The target was a cupin from a Clostridiaceae bacterium.

Target sequence: MPTPSHLIDVTANHEPGYHPLMHYENWRVAVFNQDPARNLDTLSYLEYHGLTDEVFVLLQGRCALIVAEGSDKPGEIHVTEMEPNTCYNIRKGVWHALILQDQGIVLIVENQDTSRDNSGYYTLTEQDKAAIRAKVEAVLA

Starting minibinder: SDPPLTEQELLIAVEVVSLVDGLSDERTEELQDMANDPEKQDELQEIIEAIMEKNGFKLFGPI

Backbone model:
């Protein structure tokens, strides 16, 4: 017998990419399932969110987390491989991107009002891409 | 459909779709020219969305 739907909401999404799953009050839970645009050969930009922090948790596979501080453009690039089932709080205004491997899945908790309107984007130069590739390959090796 | 992408977002999207779908340099330049032309940006967004659907991804989810 399934649990009655008035007691719990059960939601999953296994399609590639970013998918909101649940919303309540001010927060949203989403999943990011590995897609063709989130690997080293296709990485083209970093993003930040201007209103709030957000939390990433690696649930499956592997993920390199790329972060940089800076206002108009990223400063020094930092890369770490995410540990499974561990909360990574990305502070508001921090440039970031994810590179997933091995059918990676990342859970995302963020404010519902996080959107393109309050986010910034930076197009990586070829020099940026080369530096990022070297650092990501070192942590995912 | 989603709200219109800005010129910056369109140029990012052109780069991503060119890498994922393996577009020629010539085709990529054509799409970049469309992003720089305000009269062609809506048409470009339709092209980008079709390529993203074909390849199974989307851009600008708030990750």
């Amino acid at each position: 017998m399934p649990t009655p739907s008035h007691l719990i909401d059960v939601t999953a999404n296994h399609e590639p990419g970013y998918h909101p799953l649940m919303h309540y009050e001010n927060w949203r839970v989403a999943v990011f399932n590995q897609d063709p645009a989130r690997n080293l050969d296709t990485l083209s930009y970093l993003e930040y969110h201007g209103l709030t922090d957000e939390v990433f948790v690696l649930l499956q596979g592997r993920c390199a987390l790329i972060v940089a501080e800076g206002s108009d453009k990223p400063g020094e690039i930092h890369v770490t491989e995410m540990e499974p089932n561990t909360c990574y709080n990305i502070r508001k205004g921090v440039w970031h991107a994810l590179i997933l491997q091995d059918q990676g899945i990342v859970l995302i908790v963020e404010n519902q009002d996080t959107s393109r309107d309050n986010s910034g984007y930076y197009t990586l130069t070829e020099q940026d891409k080369a530096a990022i590739r070297a650092k990501v390959e070192a942590v995912l090796a | 459909s989603d709200p219109p992408l800005t010129e910056q977002e369109l140029l990012i999207a052109v780069e991503v779709v060119s890498l994922v779908d393996g577009l020629s340099d010539e085709r990529t330049e054509e799409l970049q020219d469309m992003a720089n032309d305000p009269e062609k940006q809506d048409e470009l967004q339709e092209i980008i969305e079709a390529i993203m659907e074909k390849n199974g991804f989307k851009l600008f989810g708030p990750i």

Every structure and binding outcome here was estimated by computation, and none was measured.

## Mutant 1: V16A/K58V/F60E

We began with V16A/K58V/F60E. On the binder's first helix, Val16 touched target Ala37 and Tyr45. In its C-terminal loop, Lys58 grazed target Asp35 and Arg38, while Phe60 lay against target Tyr45, Arg116 and Tyr121.

The mutant was predicted to show far weaker binding than the start, which remained our working design. No reliable binding arrangement emerged. Trading an aromatic ring for a charge was a plausible cause, although the substitutions were never separated.

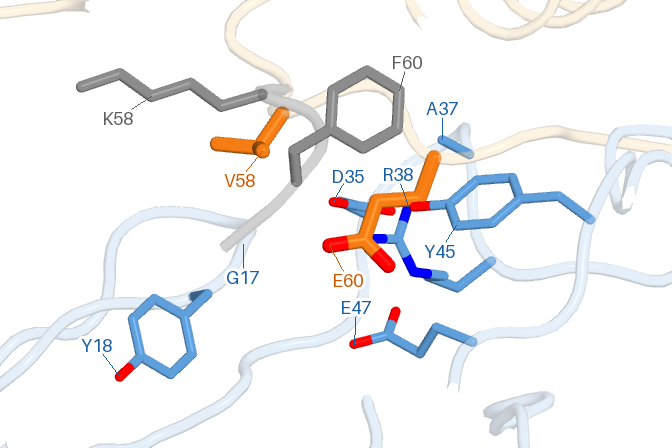
F60E and K58V laid onto the earlier pose, with old side chains gray, new ones orange, and target residues including Asp35, Arg38 and Tyr45 blue. Dashes in these pictures mark polar contacts in a single prediction; the text counts only contacts that most of the models share.

## Mutant 2: E15Q/L19P/F57I

Next came E15Q/L19P/F57I. Binder Glu15 touched target Ser44 and formed a salt bridge with Lys129, close to the target's negative Glu126. Binder Leu19 met target Thr42, and binder Phe57 covered target Asp35, Pro36 and Ala37.

The modelled mutant seemed to bind less strongly than the working design. Gln15 made a backbone hydrogen bond with target Ser44 but lacked the salt bridge, while the other new residues kept the old partners. The missing charge, a helix strained by proline or the lost ring could each have contributed.

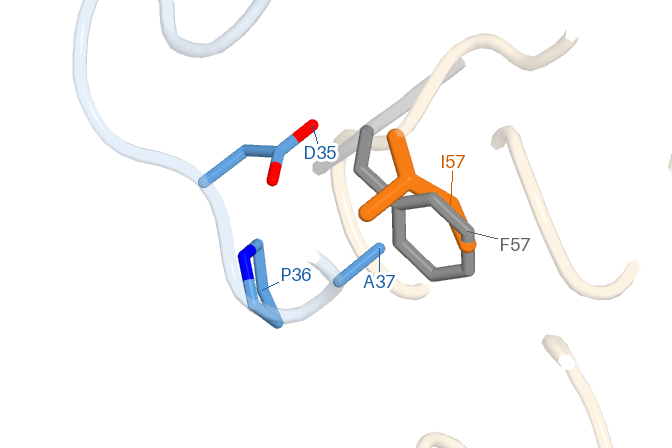
F57I beside target Asp35, Pro36 and Ala37.

## Mutant 3: E15Q/L19H

E15Q/L19H again replaced the binder's glutamate beside target Ser44 and Lys129, and its leucine on target Thr42.

All told, this mutant was computed to bind far more weakly. Both new side chains only skimmed the target, and binder Gln8 lost its hydrogen bond to the backbone of target Tyr121. Removing the salt bridge was again a suspect, though histidine may have shared the blame.

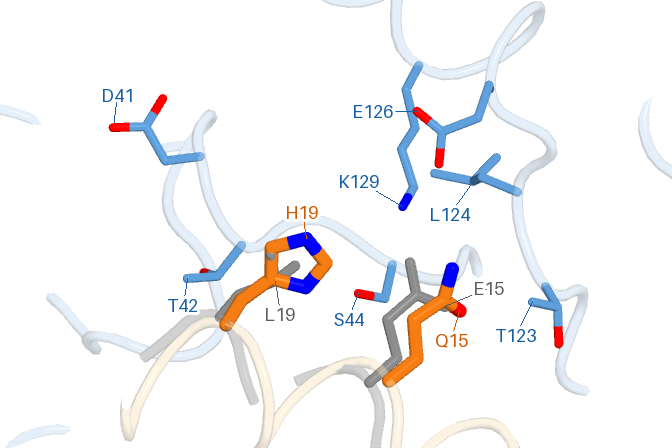
E15Q/L19H near target Asp41, Thr42, Ser44 and Lys129.

## Mutant 4: P3E/L5W/N55R

With P3E/L5W/N55R, we came to the binder's N-terminal loop, where Pro3 brushed target Arg116 and Leu5 rested against it. Asn55, in the binder's third helix, hardly reached target Pro36.

As a result of these substitutions, predicted affinity increased, and this became the working design. Glu3 made a backbone hydrogen bond with target Arg116, Trp5 lay against that arginine, and Arg55 stayed peripheral. Binder Ser1 also gained a hydrogen bond to target Asp117, and binder Leu59 met target Tyr45. Tryptophan's broad ring suits arginine's flat, positive group, which may have helped, but the credit belonged to the whole set.

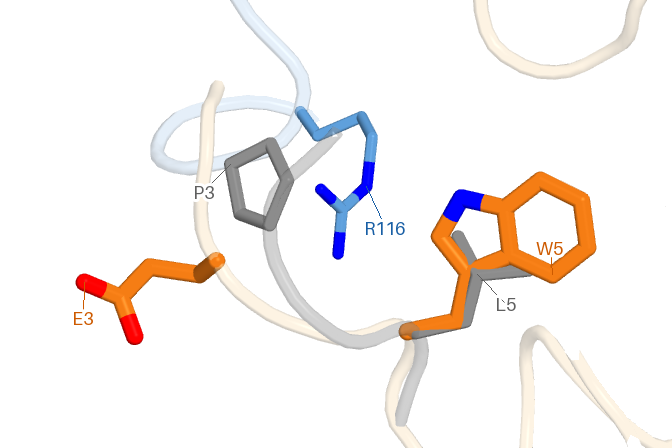
P3E and L5W around target Arg116.

## Mutant 5: R55Q/P62Y/I63K

R55Q/P62Y/I63K changed the other end. Binder Arg55 grazed target Pro36, and binder Pro62 touched target Tyr18 and Thr114. The terminal Ile63 nestled among target Tyr18, Phe32, Phe56 and Leu98, with backbone hydrogen bonds to target Glu47, His49 and His96.

In the model, these substitutions appeared to leave the binder worse at binding. Tyr62 found new contacts, including a hydrogen bond to target Tyr121, but Lys63 gave up the pocket and its backbone bonds. A charged side chain probably suited that greasy lining poorly.

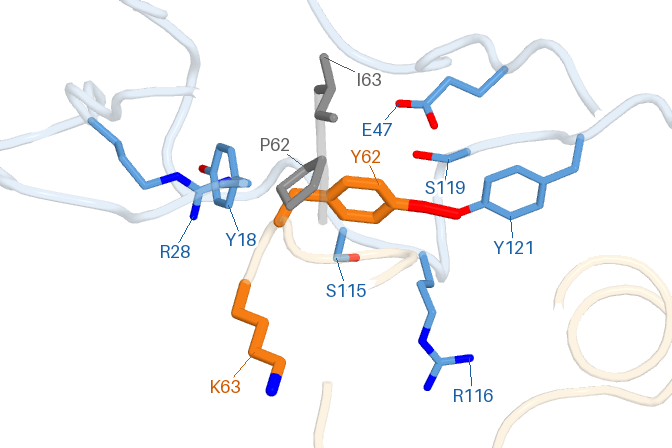
P62Y and I63K near target Tyr18, Arg28, Arg116 and Tyr121.

## Mutant 6: I12V

I12V trimmed a carbon from a binder helix residue that leaned on target Tyr45 and Tyr121.

The mutant was expected to show weaker binding than the working design. Val12 kept target Tyr45 but lost Tyr121, and binder Glu9 also slipped off that ring. Isoleucine's extra reach apparently helped fill the space between the tyrosines.

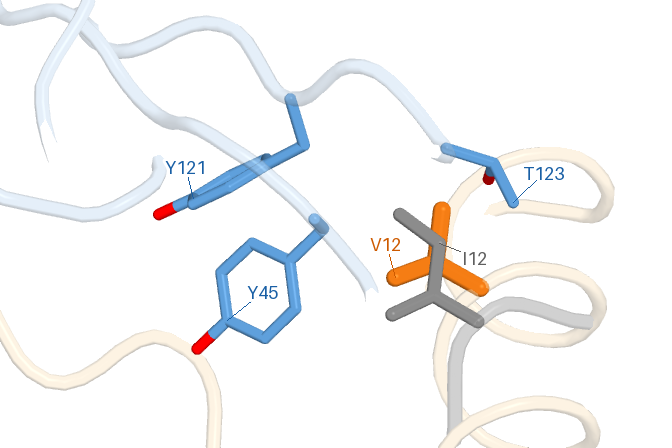
I12V beside target Tyr45, Tyr121 and Thr123.

## Mutant 7: E9D

E9D shortened the binder glutamate that paired with target Arg116 and lay along target Tyr121.

It seemed from the prediction that this mutant bound far less strongly than the working design. Asp9 preserved the salt bridge but lost the tyrosine contact. Farther away, binder Phe57 parted from target Asp35, and binder Leu59 from target Tyr45. The likely lesson was that length mattered here even with the charge intact.

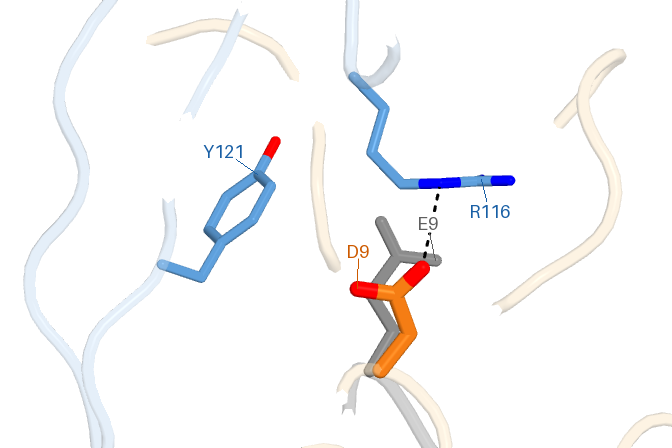
E9D with target Arg116 and Tyr121.

## Mutant 8: F57L

F57L replaced just the binder ring that spanned target Asp35, Pro36 and Ala37.

Overall, the modelled mutant bound much more weakly. Leu57 made only glancing contact, and binder Val20 lost target Pro36 too. A flat ring presumably covered this loop in a way that branched leucine could not.

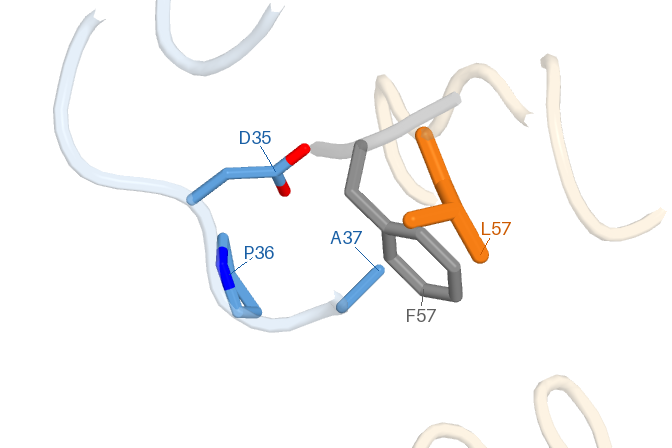
F57L alongside target Asp35, Pro36 and Ala37.

## Mutant 9: V16I/L19A

V16I/L19A took us back to the binder's first helix, where Val16 rested on target Tyr45, and binder Leu19 on target Thr42.

With this pair, computed affinity rose, giving us a new working design. Ile16 reached target Ser44 as well as Tyr45, and Ala19 still met target Thr42. Binder Glu15 gained a hydrogen bond to target Ser44, while binder Ile12 shifted from target Tyr121 to Thr123. The helix may have settled more snugly, though neither substitution was tested alone.

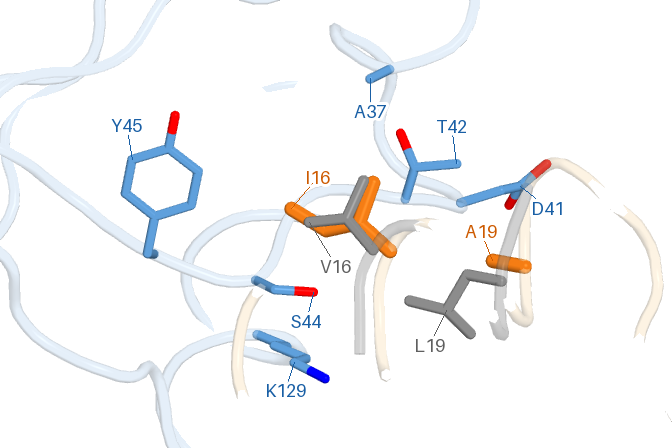
V16I/L19A near target Thr42, Ser44 and Tyr45.

## Mutant 10: P4E/W5Q/E15H

P4E/W5Q/E15H altered two regions together. Binder Pro4 had a backbone hydrogen bond with target Arg116, against which binder Trp5 lay. Binder Glu15 engaged target Ser44 and Lys129.

In the model, this appeared to leave the binder far worse at binding, and it could not be placed on the target with confidence. Losing both the tryptophan contact and the salt bridge may have been too much, but there were no contacts to check this against.

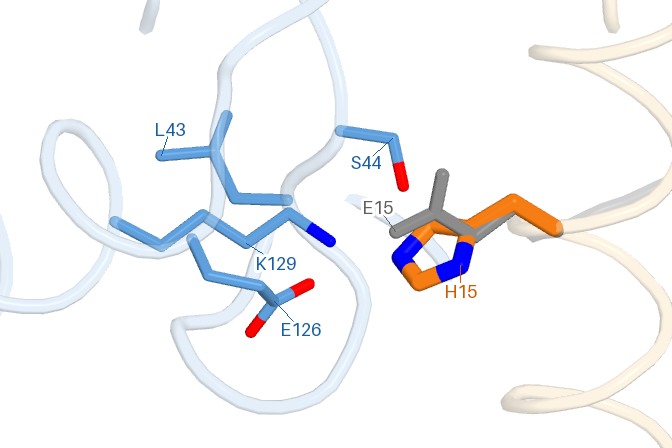
E15H laid onto the earlier pose, near target Ser44, Glu126 and Lys129.

## Mutant 11: E15D

E15D shortened the binder acid that bonded to target Ser44 and Lys129 while sitting near target Glu126.

The mutant was predicted to show stronger binding, and it became the working design. Asp15 kept both the hydrogen bond and the salt bridge, but no longer sat close to target Glu126. Binder Gln8 also gained a hydrogen bond to target Thr123. Aspartate probably preserved the attraction while easing repulsion, so the same exchange that had hurt at position 9 helped here.

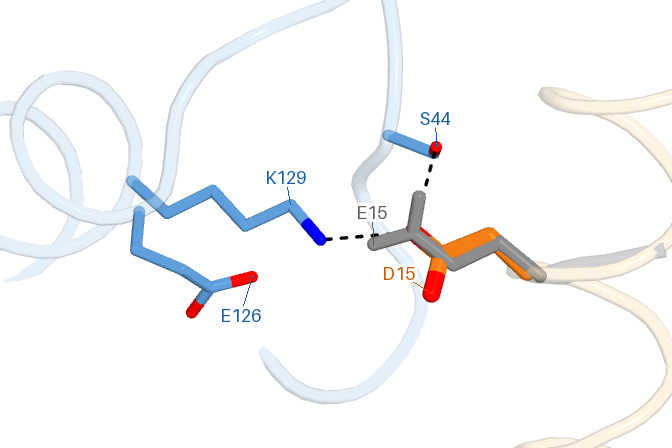
E15D among target Ser44, Glu126 and Lys129.

## Mutant 12: L59G

L59G removed a binder loop side chain that only brushed target Arg38 and Tyr45.

The modelled mutant seemed to bind far less strongly than the working design, and no dependable pose was found. Such faint contacts did not explain the drop. Glycine's flexibility may have loosened the loop carrying binder Phe57 and Phe60.

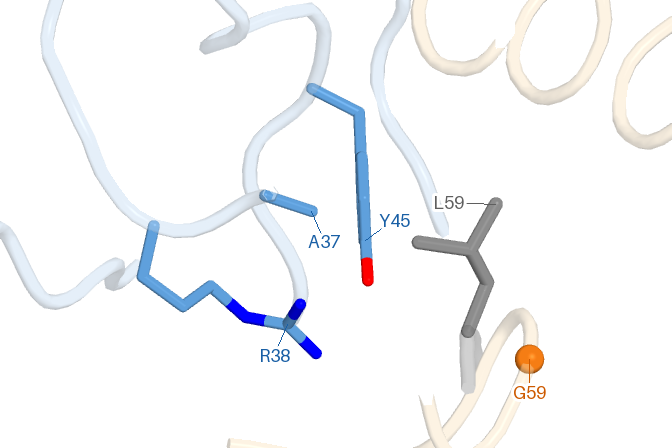
L59G laid onto the earlier pose, beside target Ala37, Arg38 and Tyr45.

## Mutant 13: F57H/I63V

F57H/I63V changed the binder's ring over target Asp35, Pro36 and Ala37, along with its last residue, which touched target Tyr18 and Phe32 and made backbone bonds with target His49 and His96.

Taken together, the pair was computed to weaken binding greatly. Yet Val63 stayed in the pocket, even adding target Phe56 and Leu98. His57 hydrogen-bonded to target Asp35, but both it and binder Val20 lost target Pro36. That cast suspicion on the more polar histidine without clearing the valine.

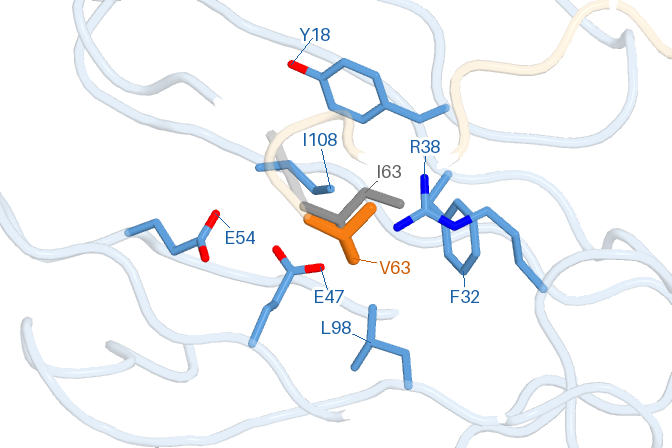
I63V among target Tyr18, Phe32, Glu47 and Leu98.

## Mutant 14: E3M/E9V

E3M/E9V replaced two binder acids. Glu3 had a backbone hydrogen bond with target Arg116, while Glu9 formed a salt bridge to that arginine and touched target Tyr121.

Following these substitutions, predicted affinity fell sharply. Met3 retained the backbone bond and added contact with target Asp117, whereas Val9 lost the salt bridge and scarcely reached the tyrosine. Given E9D, position 9 was the likelier cause.

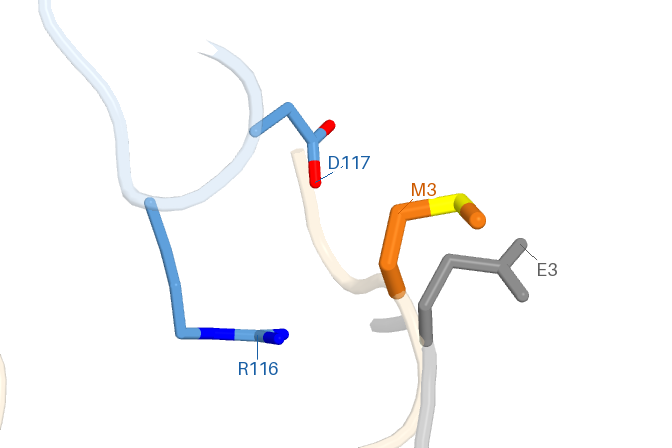
E3M beside target Arg116 and Asp117.

## Mutant 15: A19V/F57H

A19V/F57H enlarged the binder's alanine on target Thr42 and again replaced its phenylalanine over target Asp35, Pro36 and Ala37.

In the model, the binder appeared far worse at binding. Both positions kept their partners, and His57 added a hydrogen bond to target Asp35. However, binder Ile16 lost target Tyr45, and binder Val20 lost target Pro36. Histidine had now appeared in two large setbacks, suggesting that its hydrogen bond was a poor trade for phenylalanine's larger, nonpolar face.

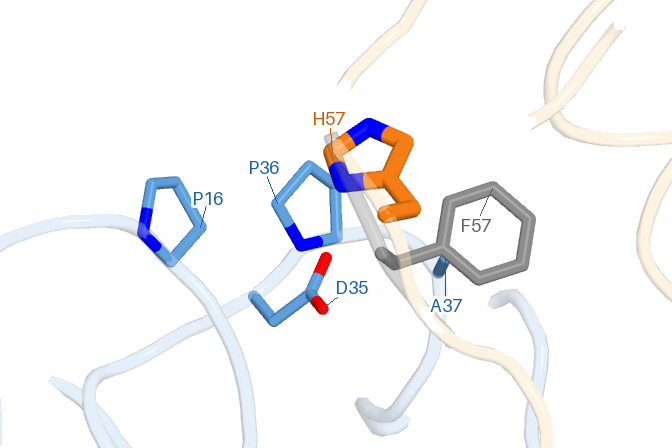
F57H near target Pro16, Asp35, Pro36 and Ala37.

## Mutant 16: T6M

T6M changed a residue in the binder's N-terminal loop that had only marginal contact with target Arg116.

The mutant was expected to show far weaker binding than the working design. Met6 found no lasting partner, and binder Ser1 and Glu3 lost their hydrogen bonds to target Asp117 and Arg116, respectively. Threonine often caps the start of a helix, so it may have been holding this segment in position.

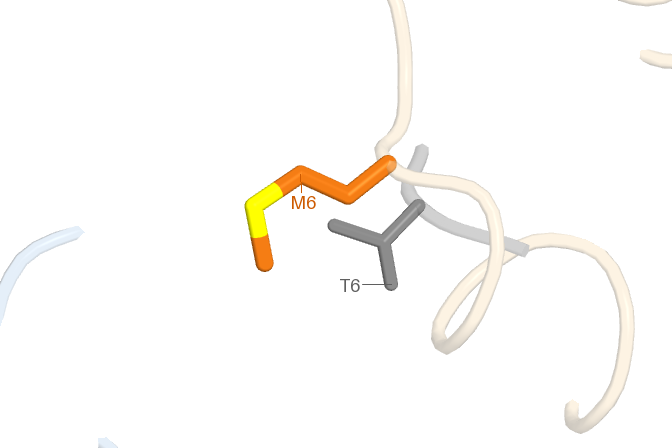
T6M, with no target residue close enough to be drawn.

## Mutant 17: A19K/P62N

A19K/P62N replaced the binder's alanine on target Thr42 and its proline against target Tyr18, Arg28 and Thr114.

By prediction, this mutant seemed to bind about as strongly as the working design, which stayed unchanged. Lys19 still touched target Thr42, though near the target's positive Lys129, and Asn62 kept only target Tyr18. The contacts did not explain why this cost so little, and both positions may simply have been tolerant.

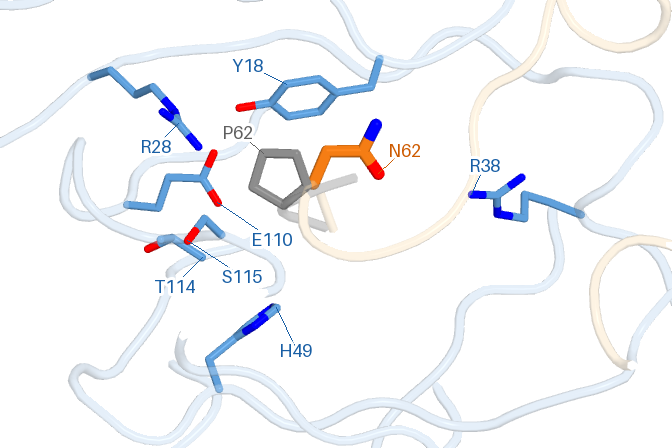
P62N near target Tyr18, Arg28 and Thr114.

## What the predictions favored

The best design overall was mutant 11, which carried P3E/L5W/E15D/V16I/L19A/N55R. Its interface was modelled with confidence, and its predicted binding was far stronger than that of the start.

Final sequence: SDEPWTEQELLIAVDIVSAVDGLSDERTEELQDMANDPEKQDELQEIIEAIMEKRGFKLFGPI

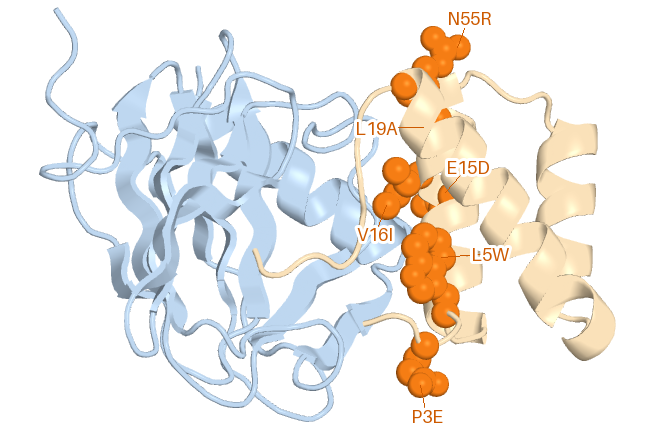
The final complex, with the target pale blue, the binder pale orange, and side chains that differ from the start as orange spheres.

So what did this target want? Along the binder's first helix, the predictions favored precise side-chain lengths: glutamate at 9 for target Arg116 and Tyr121, isoleucine at 12 against target Tyr45, and aspartate at 15 to reach target Ser44 and Lys129 while avoiding Glu126. Isoleucine at binder position 16 and alanine at 19 were favored as a pair, though 19 also accommodated lysine in one combination.

At the binder's N-terminus, they favored backbone hydrogen bonds and, as part of a set, Trp5 against target Arg116. Its C-terminal loop did best with nonpolar side chains: phenylalanine at 57 over target Pro36, phenylalanine at 60 against target Tyr45 and Tyr121, and isoleucine at 63 beside target Tyr18 and Phe32. The evidence for 60 and 63 came only from combined substitutions.

The predictions argued against shortening binder residues 9 or 12, replacing Phe57, and combinations that removed the negative charge at 15 or put charged side chains at 60 or 63. They also favored keeping binder Thr6 and Leu59, which hardly touched the target but may have positioned the residues that did.